# A nanobody against a Shewanella DUF4440 protein, mutation by mutation

A helical histidine stood out in the binding site on the target, a DUF4440 domain-containing protein from Shewanella. Its ring offered both a flat packing surface and hydrogen bonding, and the starting nanobody approached it with two binding loops, CDR1 and CDR3. All structures and binding effects described here were computed, not measured.

Target sequence: MKPRKIVTLLTGLSLLFSAGQSSLLFAHGDEKHTTEPTAFIGMETAPAKRVQQFHQALKAGDEAIVKQLLTEDVLIYEGGNAERSLADYASHHMGADMAYLKNLTITLKEQQVKVVGDIAISTAISHATGEYKGKQIDSTAMETIVLSKQHDGSWKIIHIHWS

Starting nanobody: EVQLLESGGGLVQPGGSLRLSCAASGRTIYYAPLAWFRQAPGKERELVSEILMATIIEYADSVKGRFTISRDNSKNTLYLQMNSLKPEDTAVYYCNAESFEGNKELEYWGQGTLVTVSS

This is the structural model for those sequences.
Amino acid sequence: MKPRKIVTLLTGLSLLFSAGQSSLLFAHGDEKHTTEPTAFIGMETAPAKRVQQFHQALKAGDEAIVKQLLTEDVLIYEGGNAERSLADYASHHMGADMAYLKNLTITLKEQQVKVVGDIAISTAISHATGEYKGKQIDSTAMETIVLSKQHDGSWKIIHIHWS
Amino acid sequence: EVQLLESGGGLVQPGGSLRLSCAASGRTIYYAPLAWFRQAPGKERELVSEILMATIIEYADSVKGRFTISRDNSKNTLYLQMNSLKPEDTAVYYCNAESFEGNKELEYWGQGTLVTVSS
Repeated sequence: MKPRKIVTLLTGLSLLFSAGQSSLLFAHGDEKHTTEPTAFIGMETAPAKRVQQFHQALKAGDEAIVKQLLTEDVLIYEGGNAERSLADYASHHMGADMAYLKNLTITLKEQQVKVVGDIAISTAISHATGEYKGKQIDSTAMETIVLSKQHDGSWKIIHIHWS
Repeated sequence: EVQLLESGGGLVQPGGSLRLSCAASGRTIYYAPLAWFRQAPGKERELVSEILMATIIEYADSVKGRFTISRDNSKNTLYLQMNSLKPEDTAVYYCNAESFEGNKELEYWGQGTLVTVSS
């Protein structure tokens, strides 16, 4: 066995952010304004629910559900690299994502989902905190997911960009 | 399967520099933990530097400021630039990578490359 030299863990009590829920917004005469952007848009749509299922499956390590949510020819771009099929993503990158996310607290800071015909685009910002491989994690991630409506009416992910 | 091949070791005088390379074959190592370890004669293997999730970089205190870990994704290669070398840096340096086959985590080691820092 090859022990990693472990840096001393300094786990401070970080700010507690729940899994992303928008605050309560109550009935008032509201208008769309460009000066005060809304952090959560389109969350009730079917594509948004598929993105939520994808995030949950990755964090839970549920390989079968992740594979059901992606097309066979999905494109995944991250950090100067790309996978161009589900098989390619599943061969290495998916396991790395699952191992990374498993014990982290992920807080959704914003998500906007726009549906245009048979295409949906989800953009999100999230914050990850916790420990991975003996290191404290405190990072912000940006995500774009494109979904396509399938012939059977279901939505599947056809493209992901993570940064 | 992943195979790791280190190169770039050798004999160098104190204060000198060396650049180690670890070429990976078989599959990409980009998103997995990547590390350099070293083992001096009579000592246990110790972590020198690592990259986690492509962007999280750590160094052992004894090498911080002198060593720089990096990678080139197009060549599937991990590097260690070693500057201001000291006799206590003398060791066999090993490349380490983890890979995933589905949910299965696998660990790979190179054969090592010897660095000797001596006058």

That histidine was target His92. Elsewhere, target Lys133 paired with glutamates in CDR3, while Tyr132 and Lys135 lay against CDR2. Each trial mutated the incumbent, the best design so far. Numbering is sequential along each chain and follows no antibody scheme.

## CDR2 and the target's lysines

When trial 1 made p.Leu52Ile and p.Glu58Asp in CDR2, predicted binding stayed about level, and the starting design was kept. Binder Leu52 had rested against target Tyr132, Lys133 and Lys135, whereas isoleucine, in a shifted pose, reached only Lys135. Binder position 58 exchanged packing against Lys135 for a salt bridge, so a gain may have offset a loss.

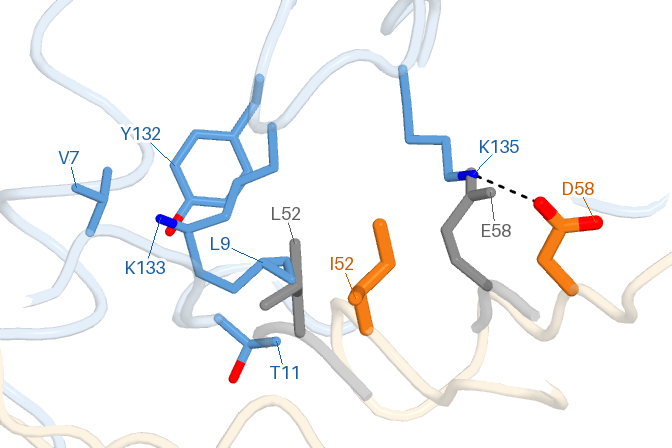
The p.Leu52Ile and p.Glu58Asp mutations, with old side chains gray, new ones orange and target residues, including Tyr132, Lys133 and Lys135, blue. In every panel, a dashed line is a polar contact in that particular model; some don't hold up in repeat predictions, and the text doesn't count them.

## Along CDR1

In trial 2, our model estimated that p.Tyr30Arg diminished binding. The binder's tyrosine had leaned on target Asn81, but the arginine variant could not be placed reliably. A flexible, charged side chain may have been a poor substitute for a flat ring.

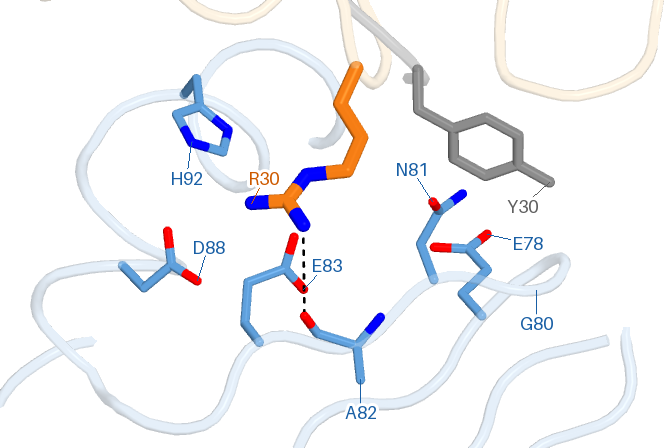
The p.Tyr30Arg mutation with target Glu78, Asn81, Glu83 and His92.

The p.Thr28His form, in trial 3, was predicted to grip the target about as tightly and was not kept. Binder Thr28 had packed against target His92, while histidine only grazed Asp88 and His92, suggesting that the original contact contributed little.

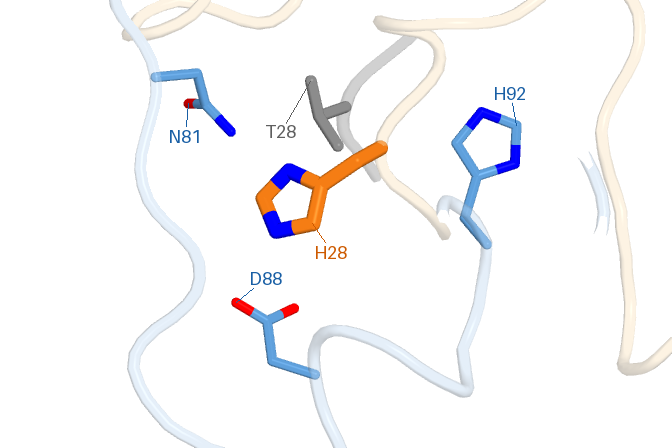
The p.Thr28His mutation with target Asn81, Asp88 and His92.

In trial 4, p.Pro33Val appeared beneficial to predicted binding and joined the incumbent. Both side chains lay against target Lys133, so the differences were elsewhere. Binder Arg27 met target His92, Thr28 hydrogen-bonded to target Asn81, and Tyr30 reached target Glu78, while binder Tyr31 let go of Glu78 and Asn81. Removing proline's backbone constraint probably let the loop resettle.

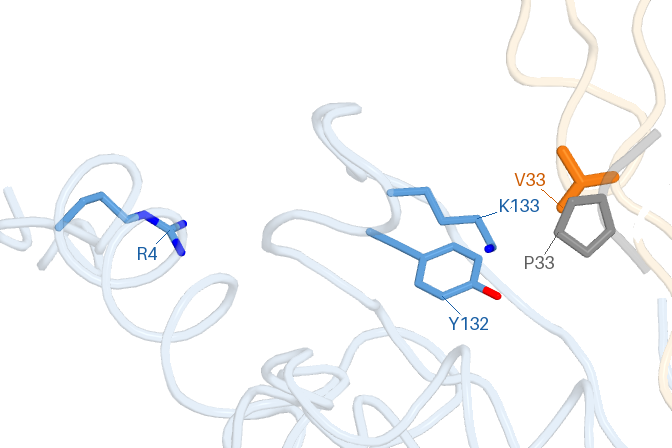
The p.Pro33Val mutation with target Arg4, Tyr132 and Lys133.

Trial 5 combined p.Tyr30Gln and p.Tyr31Ile, leaving a far weaker predicted binder. Binder Tyr30 had covered target Glu78, Gly79 and Asn81, and binder Tyr31 had hydrogen-bonded to target Glu83 and His93 while touching His92. Without the rings, no dependable pose emerged, and neither mutation could be blamed alone.

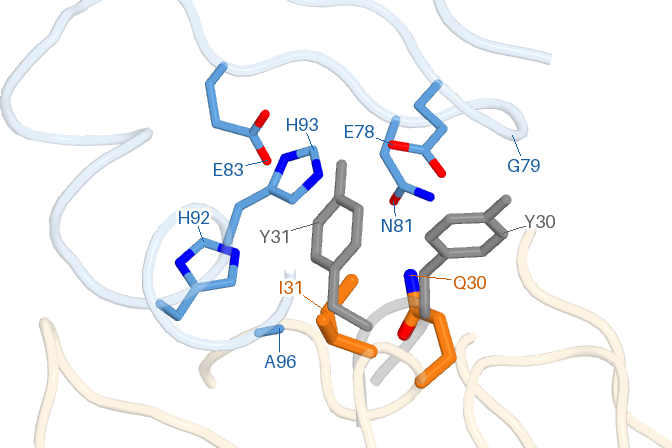
The p.Tyr30Gln and p.Tyr31Ile variant overlaid on the earlier pose, with target Glu78, Asn81, Glu83 and His93.

## Across CDR2 and CDR3

Modelled binding by the p.Glu58Asp variant in trial 6 resembled that of the incumbent, which stayed. The shorter CDR2 side chain lost its packing against target Lys135 but preserved the salt bridge, so charge seemed to matter more than length.

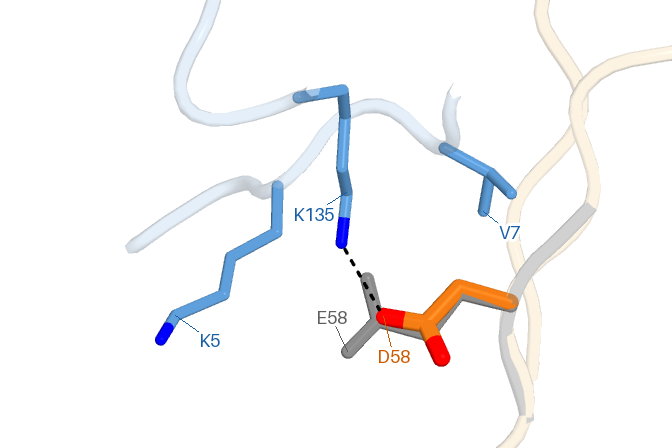
The p.Glu58Asp mutation with target Lys5, Val7 and Lys135, the old binder overlaid on the new pose.

With p.Glu105Pro in trial 7, predicted binding went down. This CDR3 glutamate had formed a salt bridge with target Lys133, whereas proline found no lasting partner and the pose moved. Both the lost charge and the stiffer backbone could have contributed.

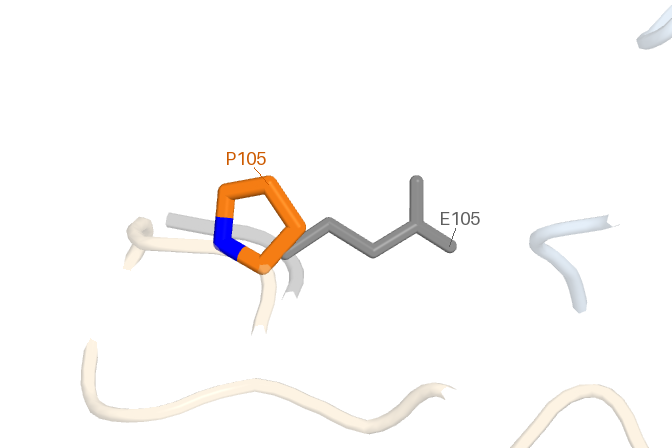
The p.Glu105Pro mutation, with the old binder overlaid on the new pose.

For trial 8, our model estimated that p.Glu58Asp together with p.Asn103Leu boosted binding, and both were carried forward. In a changed pose, binder Asp58 kept the bridge to target Lys135, packed against Lys5, Val7 and Lys135, and hydrogen-bonded to the Lys5 backbone. In CDR3, Leu103 settled against target Glu63, which asparagine had only brushed. Since Asp58 alone had been neutral, the gain probably required Leu103, by itself or in combination.

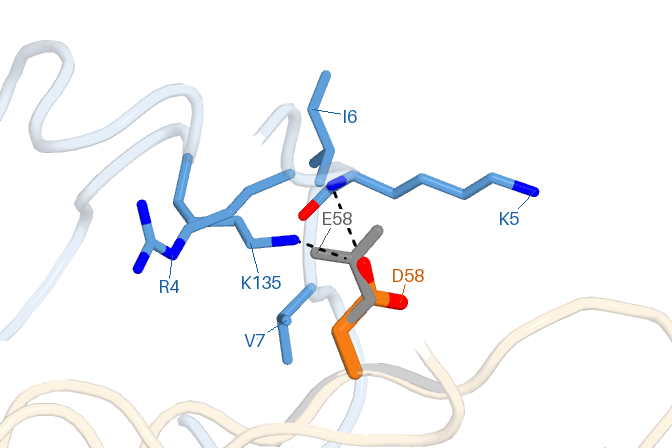
The p.Glu58Asp mutation with target Lys5, Val7 and Lys135, the old binder superimposed on the new pose.

The p.Ile56Pro form, in trial 9, was predicted to grip far less tightly. Ile56 in CDR2 had merely skimmed target Leu10 and Ile137, and proline held no contact. However, the binder moved, and its Glu50 lost a salt bridge to target Lys135, its Leu52 left that lysine, and its Tyr30 left target Glu78. Isoleucine may have supported the loop's shape.

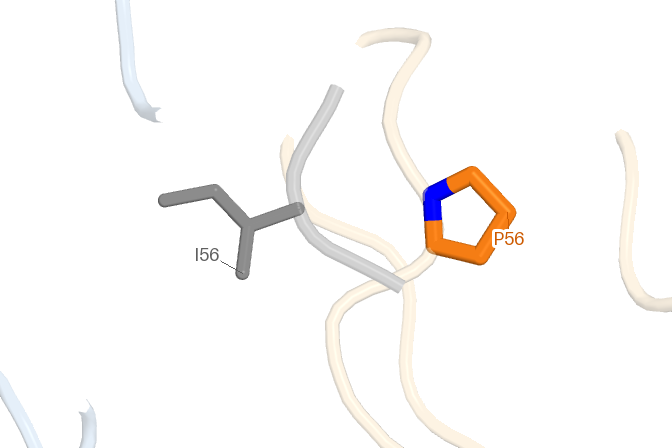
The p.Ile56Pro mutation, with the old binder overlaid on the new pose.

In trial 10, p.Glu101Leu in CDR3 appeared detrimental to computed binding. Either residue only grazed target Ser91. As the pose shifted, binder Tyr31 gained a hydrogen bond and packing with target Asn81, while binder Asp58 lost packing against target Lys135. These contacts did not clearly explain the decline.

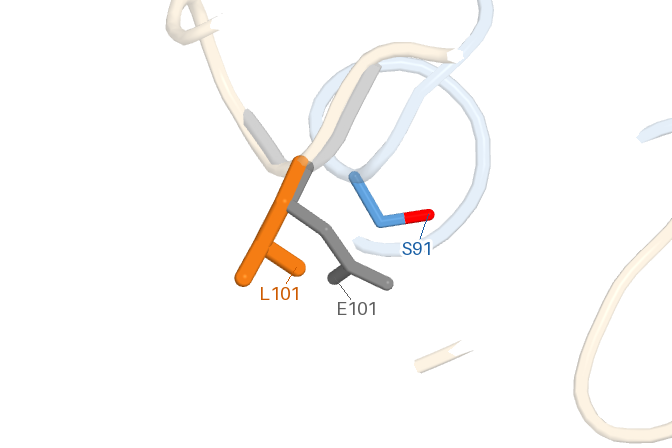
The p.Glu101Leu mutation with target Ser91.

## The CDR1 and CDR2 surfaces

Trial 11 paired p.Tyr30Gln with p.Tyr31Phe and left a weaker predicted binder. In an altered pose, binder Gln30 touched only target Asn81. Binder Phe31 lay against target Asn81, Glu83 and His93 but, lacking a hydroxyl, lost tyrosine's hydrogen bonds. The setback was milder than in trial 5, hinting that a ring at position 31 helped, although the incumbents differed.

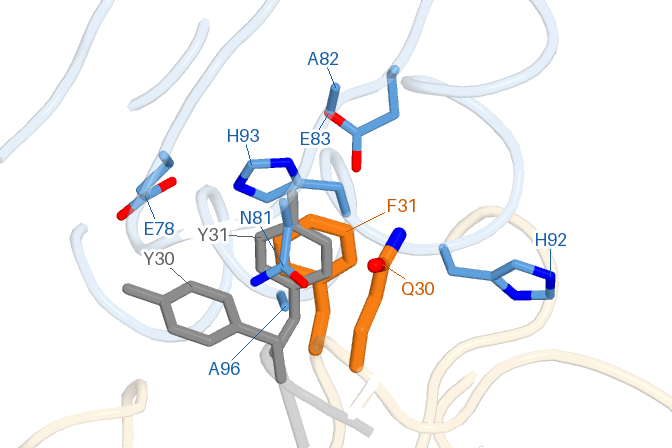
The p.Tyr30Gln and p.Tyr31Phe mutations with target Glu78, Asn81, Glu83 and His93.

Predicted binding by the p.Thr55Asn variant in trial 12 roughly matched that of the incumbent, which was retained. The CDR2 threonine had scarcely reached target Leu10, and asparagine made no persistent contact in the shifted pose. There was apparently little to lose.

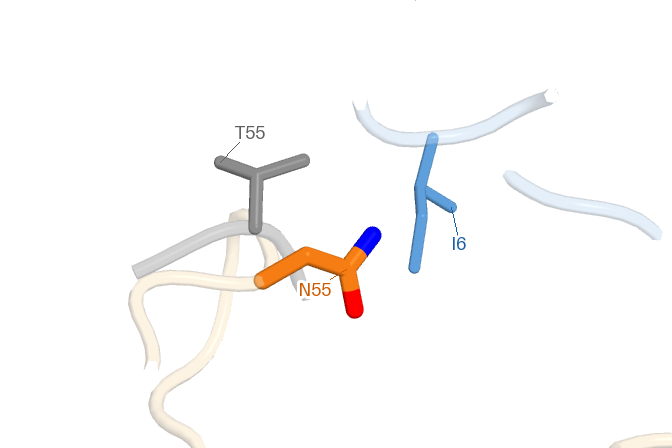
The p.Thr55Asn mutation with target Ile6.

When trial 13 made p.Leu52Gly, predicted binding fell sharply. The CDR2 leucine had nestled against target Tyr132, Lys133 and Lys135, whereas glycine held none of them and the pose changed. Lysines have long hydrocarbon stems, which probably formed a greasy patch with the tyrosine. That would also fit the tolerance of isoleucine in trial 1.

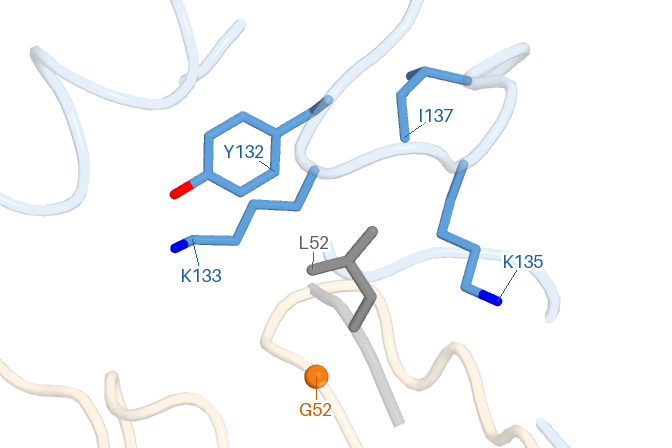
The p.Leu52Gly mutation with target Tyr132, Lys133, Lys135 and Ile137.

## Around the His92 helix

In trial 14, our model estimated that p.Ile29Val greatly boosted binding, and the variant became the incumbent. The CDR1 isoleucine had lacked a stable target contact, but valine sat against target His92. Binder Tyr30 gained a hydrogen bond to target Glu78 and packing against His92 and His93, while leaving Gly79. Binder Arg27 lost its packing against His92, and binder Tyr31 its hydrogen bond to target Glu83. Trimming a single carbon may have allowed this different seating.

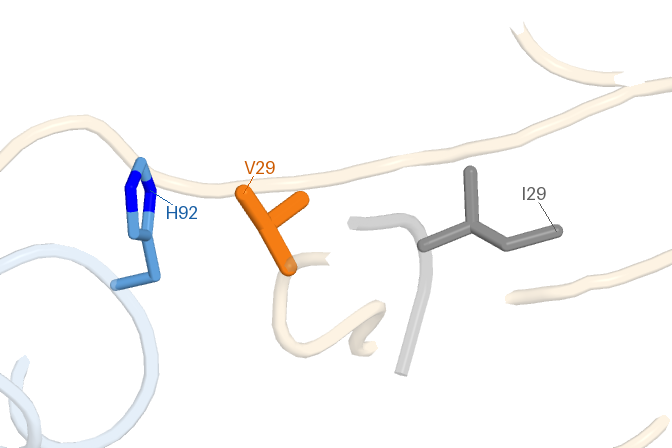
The p.Ile29Val mutation with target His92, the old binder overlaid on the new pose.

The p.Phe100Gln form, in trial 15, was predicted to hold the target less tightly. This CDR3 position kept its backbone hydrogen bond to target His92 and its packing against Gly95 and Ala96, but lost Ala99. Such small residues leave a flat, nonpolar helix face that probably suited a ring better than an amide. Binder Tyr30 also lost packing against target Glu78 and His92, and binder Val33 replaced Glu98 in packing against target Lys133.

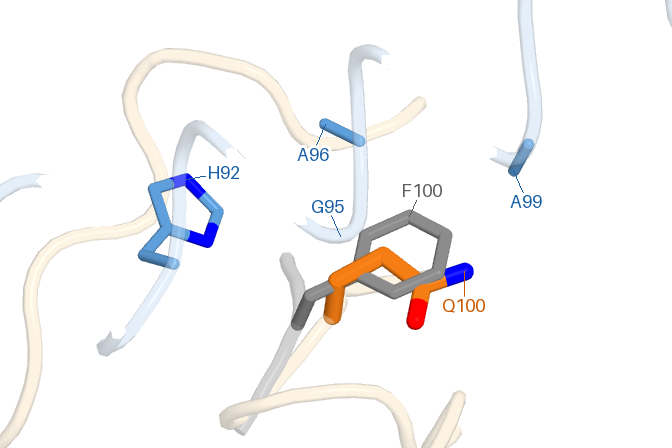
The p.Phe100Gln mutation with target His92, Gly95, Ala96 and Ala99.

In trial 16, p.Ile56Val in CDR2 appeared detrimental to modelled binding. Isoleucine had lightly touched target Tyr100 and Ser139, while valine had no consistent partner. CDR1 regained the contacts surrendered in trial 14, but its Val29 and Tyr30 left target His92, and Tyr30 lost its hydrogen bond to target Glu78. As with proline here, the effect seemed to travel through the whole pose.

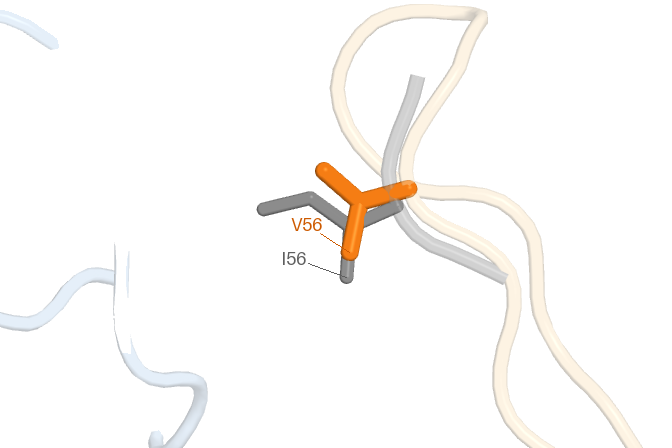
The p.Ile56Val mutation, with the old binder overlaid on the new pose.

## The whole interface

The best design carried p.Ile29Val, p.Pro33Val, p.Glu58Asp and p.Asn103Leu. Its predicted binding far surpassed that of the start, and its interface was modelled with confidence.

Final nanobody: EVQLLESGGGLVQPGGSLRLSCAASGRTVYYAVLAWFRQAPGKERELVSEILMATIIDYADSVKGRFTISRDNSKNTLYLQMNSLKPEDTAVYYCNAESFEGLKELEYWGQGTLVTVSS

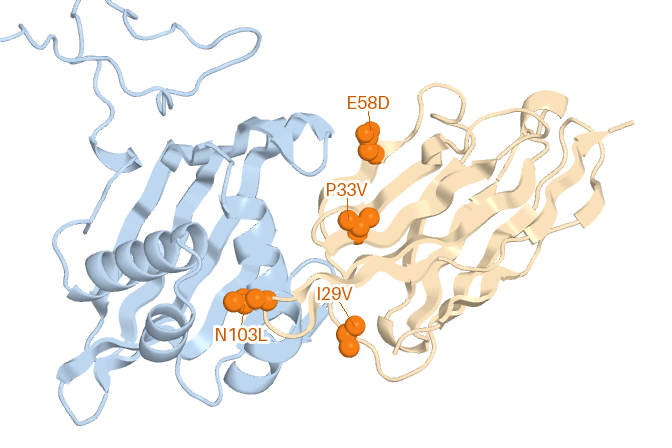
The final complex, with the target pale blue, the binder pale orange and side chains that differ from the start as orange spheres.

Along the target's His92 helix, the predictions favored a compact valine at binder position 29 and aromatic rings at 30 and 100. Binder Tyr30 could both pack and hydrogen-bond to target Glu78, while binder Phe100 covered the flat helix face. Around target Tyr132, Lys133 and Lys135, they favored hydrophobic bulk at binder position 52 among acidic side chains, with Glu50 and either acid at 58 facing Lys135, and Glu98 and Glu105 facing Lys133.

The predictions also preferred binder Val33 and Ile56, and probably Leu103, although none was a main contact in the final complex. They argued against replacing the CDR1 tyrosine pair, making position 100 polar, stripping the side chain from 52, putting leucine at 101, or introducing proline at 56 or 105.